Case study: replacements in a minibinder for the sulfurtransferase complex subunit TusC from Pasteurellaceae

Target, TusC: MKLAFVFTQSPFACAASREGLDALLAATAFAEAEDIGVFFIEDGVLNLSSALQPHLLMQKDSSAAFKLLDLYDIEQRYAAEEAWHSFGMNSQNSLIQTQLLPFNELMQKLATAEKVLTF
Starting binder, 90 residues: SGRLLAFASYVKELGVKPEMTPVLVLLFGAVMASPRIKEQVREKVRSDNPFEKSFELIKSIFKEMGVELEEENLKNFVKALIKVFNEFEN

Predicted structure:
Amino acid sequence: MKLAFVFTQSPFACAASREGLDALLAATAFAEAEDIGVFFIEDGVLNLSSALQPHLLMQKDSSAAFKLLDLYDIEQRYAAEEAWHSFGMNSQNSLIQTQLLPFNELMQKLATAEKVLTF
Amino acid sequence: SGRLLAFASYVKELGVKPEMTPVLVLLFGAVMASPRIKEQVREKVRSDNPFEKSFELIKSIFKEMGVELEEENLKNFVKALIKVFNEFEN
């Protein structure tokens, strides 16, 4: 893993999550999809909720934007197990598949990345 | 912030079903994202009848947003909202 993109803020901090997704997708122009990892921790796991609707964000085009990871073949996607369960997330209410890991294992995986960008 | 996680914890303590937890958390996030609505909520939470006044306010806001919740979920949303305000916004 060369580039890690870490999402820590809820979708209601829209600028951070949108900026992070834009930077992530732009990185596909100069990095291979298999070299990119995407991490959802803390409030950031809420970006994946299928219950999120455009009108709740006051933005019509952003509620399902993380589905673009499937289009770009970015398969290294991780979520902190503790936060995930705390917010009631599951495979049926998530926009995309992620691998659930304990937070300490996520941090160990992040420590192997060459560059880490946090949003 | 710790507010969203605290809210999630409070609605679970009140017996909100797991499938409703992310829905209520997202609604809480939407309410808190508006400085105007947040101030209106603060005023009701600090009033002489926090639950009833907050309930009436939130019900009105959700109606304008086109949000429909079962009454029990709306009550539990308001209870958790008040608890977060007393802990974090007071």

Every structure and every outcome below is computed; the effects on binding are a prediction model's reasonable guesses, and none has been measured.

Trial 1. The first trial makes the double replacement G29W/M65V in the starting design, which serves as the parent sequence. The variant is predicted to bind far worse, and the parent sequence is kept. In the parent, binder G29, on helix 2, only grazes target F12, while binder M65, on helix 4, lightly touches target H55 and L56. The model cannot place the variant reliably on the target, so no new contacts can be read. Tryptophan is far larger than glycine and may not fit beside F12, but the pair does not show which replacement does the harm.

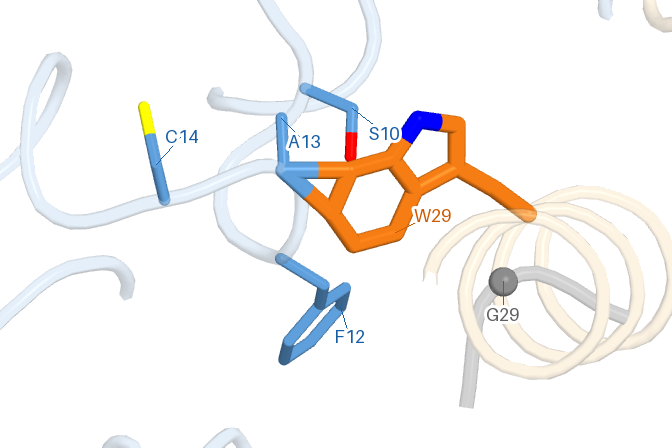
Close-up of G29W, with the old side chain in gray, the new one in orange and target residues S10, F12, A13 and C14 in blue. The close-ups each come from a single predicted structure, whose polar contacts are dashed; the text follows the consensus of the predictions, so the two can differ.

Trial 2. L4K/L27F heavily underperforms the parent sequence in silico and is not carried forward. Binder L4, on helix 1, rests against target D43 and F87; binder L27, on helix 2, has only a slight contact with target L56. With both replaced, the predicted placement is no longer trustworthy. Lysine could in principle attract the acidic D43, but it also brings a charge to the greasy face of F87, which is a likely cost. The share owed to L27F remains unknown.

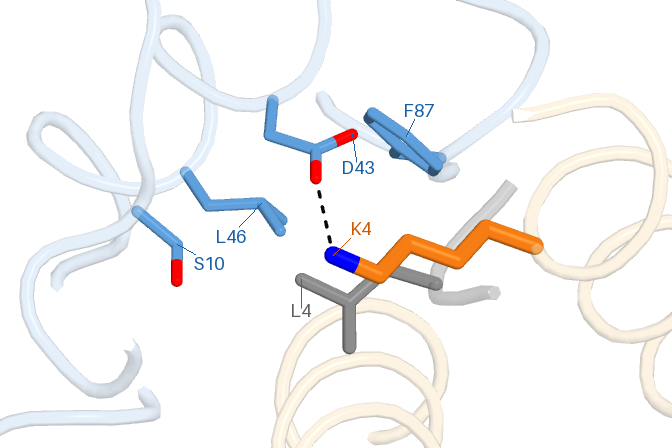
Close-up of L4K, with target residues S10, D43, L46 and F87.

Trial 3. V23D/E64K is also predicted to bind far worse, so the parent sequence is unchanged. Binder V23, on helix 2, lies lightly against target A51, and binder E64, on helix 4, has no lasting contact with the target. The variant has no dependable predicted position. Aspartate puts a negative charge where a small greasy side chain had faced an alanine, a plausible reason for the loss, though E64K changes a charge as well and the two are not separated.

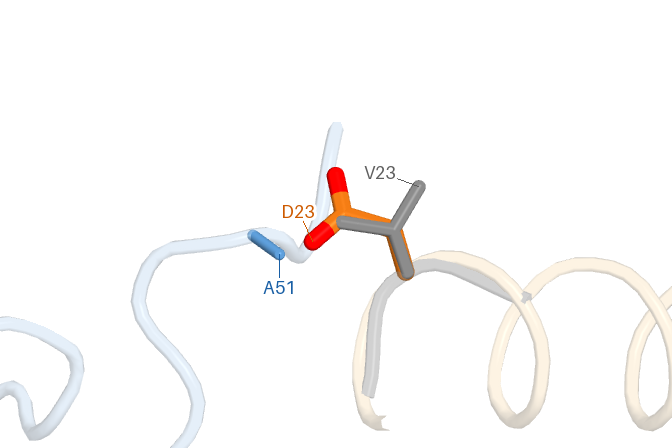
Close-up of V23D, with target residue A51.

Trial 4. M65V, now made alone, is predicted to bind worse than the parent sequence, which stays in place. Binder M65 touches target H55 and L56 lightly. The valine instead settles firmly against target L57, and binder A30, on helix 2, gains contact with L57 too. The contacts therefore do not explain the decline. The comparison with trial 1 is useful: M65V alone costs less than G29W/M65V, which suggests that the tryptophan at position 29 adds harm of its own.

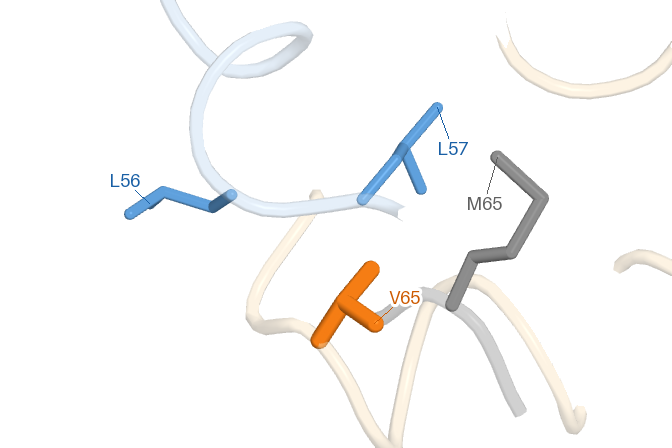
Close-up of M65V, with target residues L56 and L57.

Trial 5. S1D/L27I performs about as well in silico as the parent sequence, which is retained. Binder S1, in the loop before helix 1, uses its backbone to hydrogen-bond target D43. Aspartate keeps that backbone bond, although its negative side chain now sits near the negative D43. Binder I27 loses the faint touch on target L56 that leucine had. Neither change moves the overall prediction, perhaps because both positions contribute little, though opposing effects could also cancel.

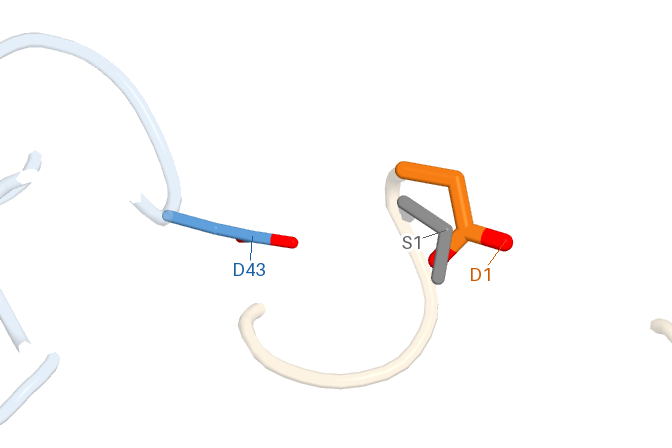
Close-up of S1D, with target residue D43.

Trial 6. L26Q, a single replacement, is predicted to bind worse, and the parent sequence stands. Binder L26, on helix 2, is surrounded by target F12, L46, A51 and L52, a largely greasy set of neighbors. Once glutamine takes its place, the model loses confidence in how the binder sits. The likely reason is polarity: glutamine is close to leucine in size but gains less from being buried among greasy side chains. Because nothing else changes, the loss belongs to this position.

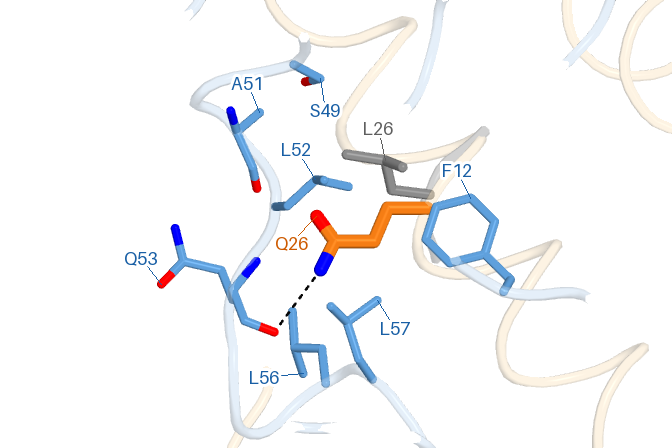
Close-up of L26Q, with target residues F12, S49, A51, L52, Q53, L56 and L57.

Trial 7. L5Q/G29K falls far below the parent sequence in silico and is set aside. Binder L5, on helix 1, rests on the aromatic ring of target F87; binder G29 barely meets target F12. No credible arrangement is predicted for the variant. Glutamine is a poorer partner than leucine for a greasy ring, which may account for part of the loss. Lysine at position 29 is also long and charged, and this trial cannot divide the blame.

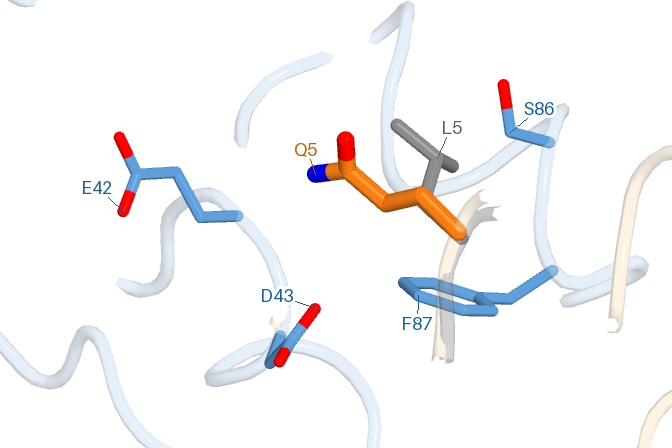
Close-up of L5Q, with the variant laid onto the parent sequence's pose and target residues E42, D43, S86 and F87.

Trial 8. L5V/G29M is predicted to bind far worse, leaving the parent sequence as it was. Both new residues are greasy, so polarity is not the issue here. Valine is smaller than the leucine that covers target F87, and methionine is much larger than the glycine beside target F12. The model again gives no placement worth reading in detail. A mismatch in size at one or both positions is a reasonable inference, but the trial does not say which.

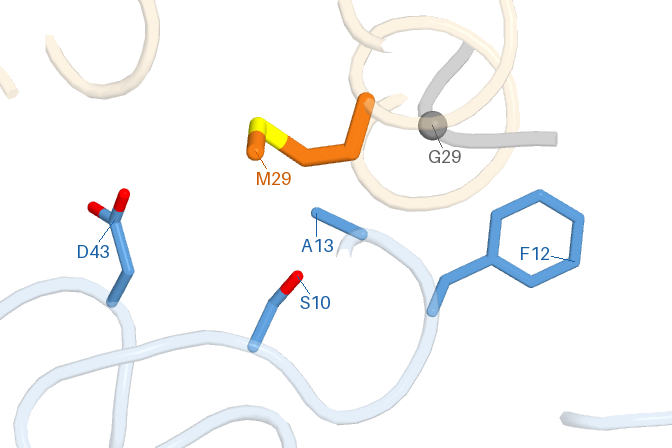
Close-up of G29M, with target residues S10, F12, A13 and D43.

Trial 9. L27N/V31I outperforms the parent sequence in silico, and both replacements are carried forward. The contacts say little about why. Binder N27 touches target L56 as lightly as L27 did, and binder position 31, also on helix 2, has no steady contact with the target before or after. The gain may come from something other than direct contact, such as the binder's own folding, but nothing here demonstrates that. Nor can the improvement be assigned to either replacement.

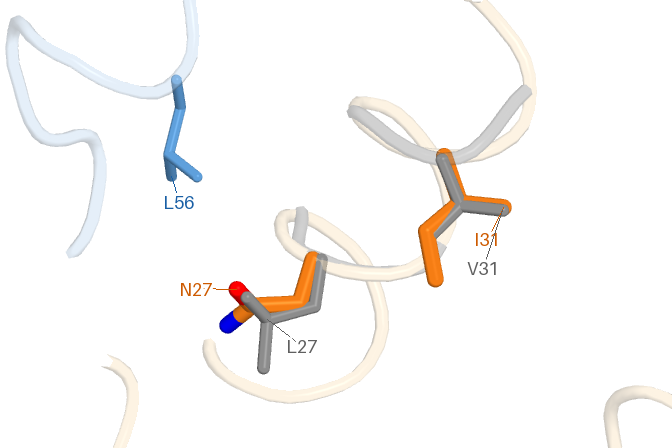
Close-up of L27N/V31I, with target residue L56.

Trial 10. R3K/G29D is predicted to bind better than the parent sequence and becomes the new one. Binder position 3, on helix 1, has no steady target contact with either residue. Position 29 changes greatly: where glycine grazed target F12, the aspartate side chain hydrogen-bonds target S10 and the backbone of F12, and also rests against F12. Nearby, binder L26 trades its contact with F12 for one with target P11. The new hydrogen bonds are the likeliest source of the gain, though R3K comes with them and is not tested alone.

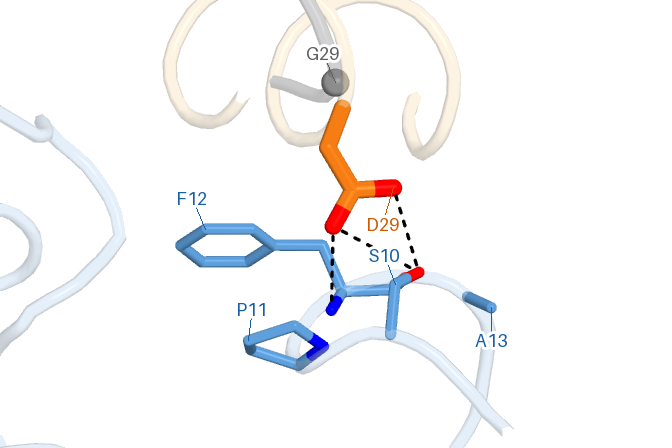
Close-up of G29D, with target residues S10, P11, F12 and A13.

Trial 11. L5Y/T21A is predicted to bind far worse, and the parent sequence is kept. Binder Y5 actually reaches more of the target than L5 did, meeting A83 and S86 as well as F87. Binder T21, on helix 2, had rested firmly on F87; the alanine only brushes F87 and G88. Binder L26 swaps target P11 back for F12, and binder D29 loses its hydrogen bond to the F12 backbone. Alanine's smaller side chain may explain the weaker hold at position 21, but the pair leaves the main cause open.

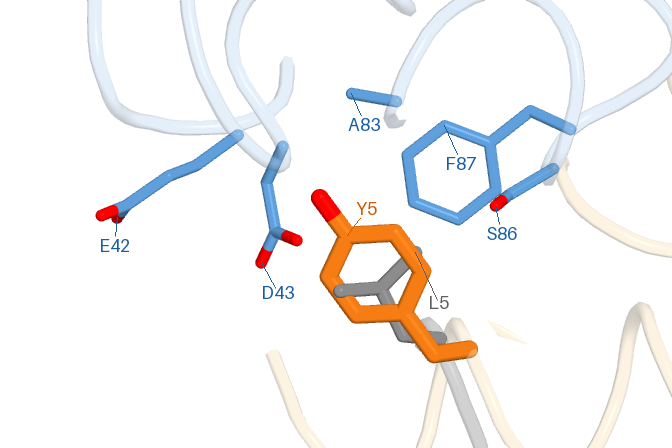
Close-up of L5Y, with target residues E42, D43, A83, S86 and F87.

Trial 12. K12N/L26F sharply underperforms the parent sequence in silico and is dropped. The side chain of binder K12, on helix 1, hydrogen-bonds the backbone of target H85 and S86; the shorter asparagine keeps only the bond to S86. Binder F26 meets target F12, L52 and L56 but gives up P11, L46 and A51. Binder D29 also loses its bond to the F12 backbone, and binder A30 and A33 come away from F12. Phenylalanine's bulk may disturb this closely packed region, though K12N could contribute.

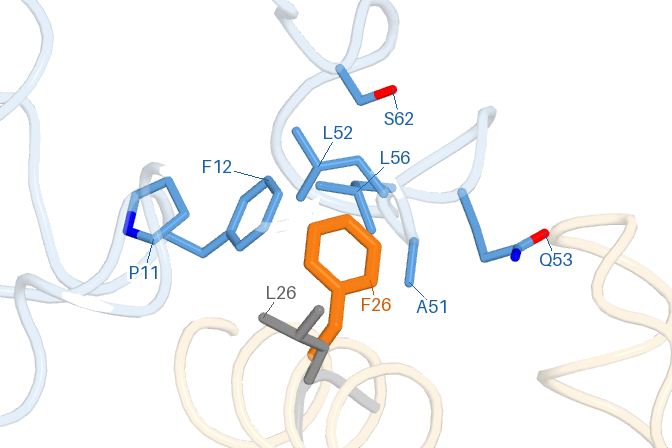
Close-up of L26F, with target residues P11, F12, A51, L52, Q53, L56 and S62.

Trial 13. L5M/L26W is predicted to bind far worse, so the parent sequence remains. Binder M5 keeps its contact with target F87 and adds A83. Binder W26 exchanges the parent's four neighbors, target P11, L46, A51 and L52, for F12 and S49. Elsewhere, binder T21 comes off F87, and D29 loses its hydrogen bond to the F12 backbone. Tryptophan is probably too large for the space that leucine fills, but the methionine is not cleared of blame.

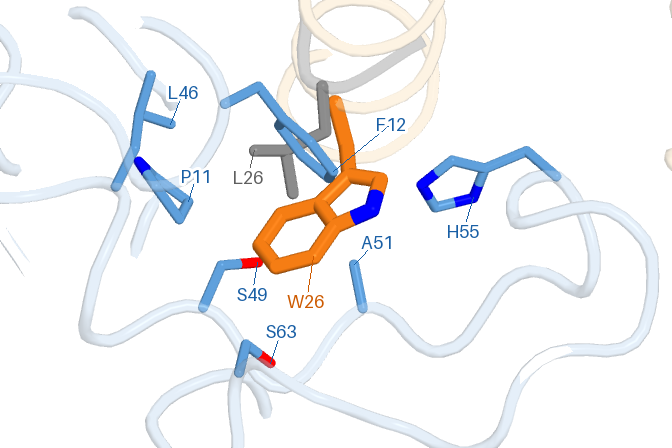
Close-up of L26W, with target residues P11, F12, L46, S49, A51, H55 and S63.

Trial 14. L26P/D29S is predicted to bind far worse and leaves the parent sequence untouched. Both positions lie on helix 2: binder L26 among target P11, L46, A51 and L52, and binder D29 bonded to target S10 and the F12 backbone. The variant's position on the target cannot be modelled with confidence. Proline within a helix tends to break or bend it, which could upset the whole surface that helix presents. The effect of exchanging aspartate for the uncharged serine cannot be separated from this.

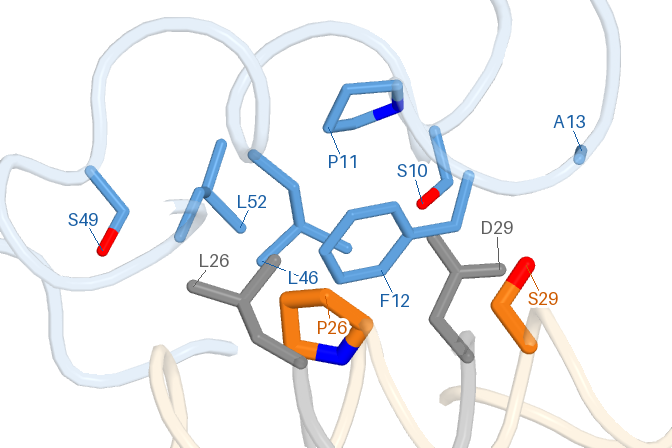
Close-up of L26P/D29S, with target residues S10, P11, F12, A13, L46, S49 and L52.

Trial 15. P18A/V25H performs far worse in silico than the parent sequence, which is retained. Binder P18, at the start of helix 2, only skims target G88, whereas binder V25 is set against target L46 and F87. For the variant, the model offers no pose that can be relied on. Histidine is larger and more polar than valine, and so probably less at home between two greasy side chains. P18A may matter too, and no single replacement settles the question.

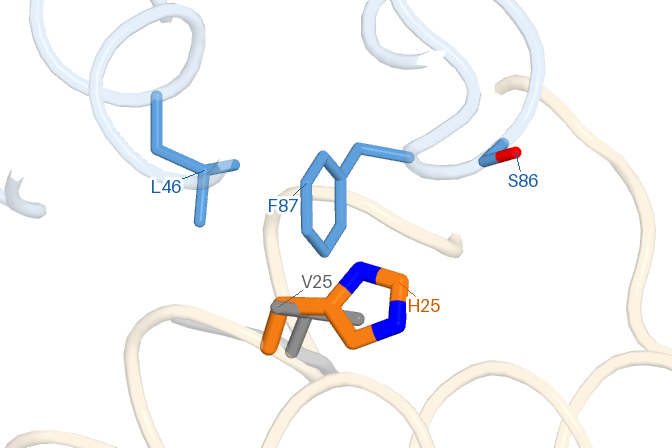
Close-up of V25H, with target residues L46, S86 and F87.

Trial 16. S1V/V67R comes out level with the parent sequence in silico and is not carried forward. Binder V1 loses the backbone hydrogen bond to target D43 and merely touches that residue. Binder position 67, in the loop after helix 4, goes from a light contact with target H55 to a firmer one between arginine and target L56. A small loss and a small gain might offset each other, or neither might count for much; the pair cannot distinguish these readings.

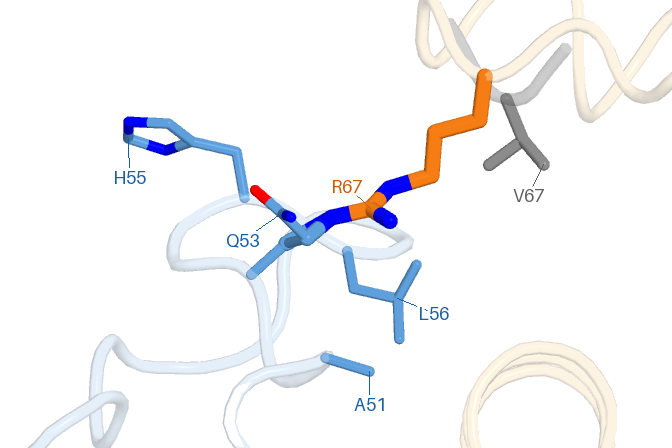
Close-up of V67R, with target residues A51, Q53, H55 and L56.

Trial 17. S1T, made alone, leaves predicted binding essentially unchanged, and the parent sequence is kept. As with valine, the backbone hydrogen bond from binder position 1 to target D43 disappears, and only a light touch remains. Since this replacement stands by itself, the reading is clearer: the bond at this end of the binder seems to add little to the prediction.

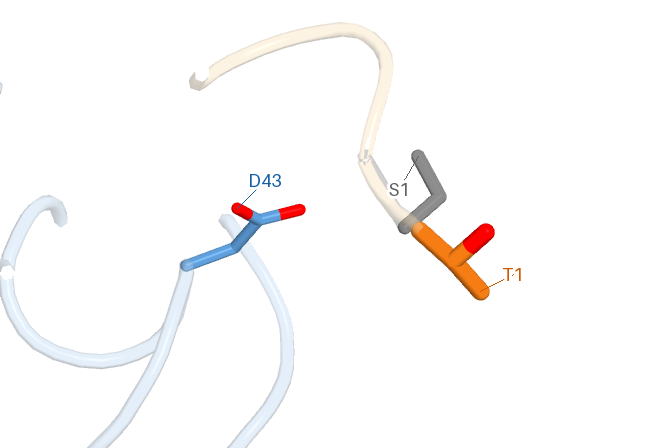
Close-up of S1T, with target residue D43.

Trial 18. M65K, a single replacement, is predicted to bind better than the parent sequence and is carried forward. Binder M65 lightly touches target H55, L56 and L57; the lysine keeps only a light touch on L57. Meanwhile, binder V23 settles against target A51, and binder L26 regains F12 while holding its other neighbors. A charged side chain may suit this sparsely contacted position better than a greasy one, which also fits the poorer result with valine in trial 4. How the lysine leads to the contacts gained on helix 2 is not clear.

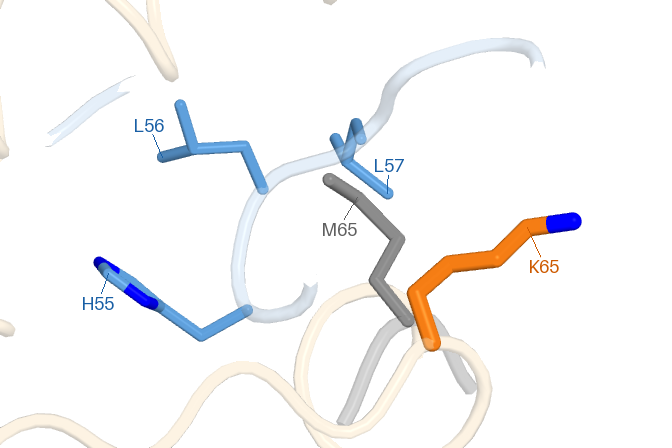
Close-up of M65K, with target residues H55, L56 and L57.

The parent sequence after trial 18 is the best design overall. It differs from the start by R3K, L27N, G29D, V31I and M65K, and is predicted to bind far better than the starting design.

Final binder: SGKLLAFASYVKELGVKPEMTPVLVLNFDAIMASPRIKEQVREKVRSDNPFEKSFELIKSIFKEKGVELEEENLKNFVKALIKVFNEFEN

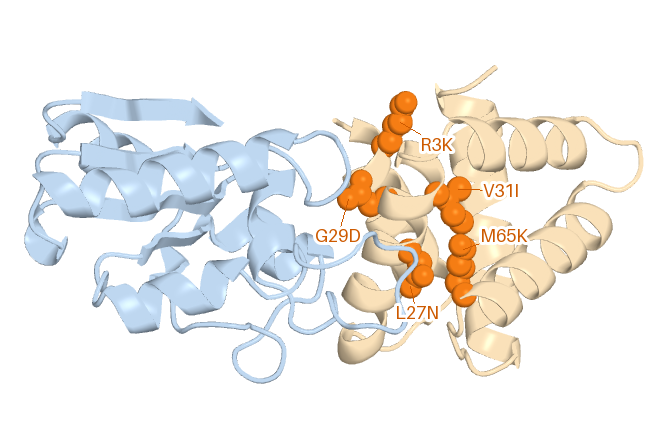
The whole final complex, with the target in pale blue, the binder in pale orange and the side chains that differ from the start as orange spheres.

What this target wants from a binder

The predictions favor a greasy core on two binder helices. On helix 2, position 26 calls for leucine, which fits among target P11, F12, L46, A51 and L52. Glutamine alone is predicted to do worse there, and phenylalanine, tryptophan and proline all appear in pairs that fare far worse. On helix 1, L5 covers target F87; glutamine, valine, tyrosine and methionine all accompany large predicted losses, though always with a second replacement. L4, V23 and V25 also seem best left greasy, with the same reservation, since each is tested only in a pair.

Around that core, the predictions favor a few well-placed polar groups. Aspartate at position 29 reaches target S10 and the F12 backbone, while tryptophan, lysine, methionine and serine there all occur in failing pairs. K12 holds the backbone of target H85 and S86, and shortening it is a doubtful move. At position 65, where contact is light, lysine is favored over methionine, and methionine over valine, each shown by a single replacement. Position 1 tolerates serine, threonine, aspartate or valine with little predicted change.

The main things to avoid are polar or oversized side chains in the greasy core, and proline within helix 2. Counting contacts is also a poor guide: several variants gain a neighbor and are still predicted to bind worse.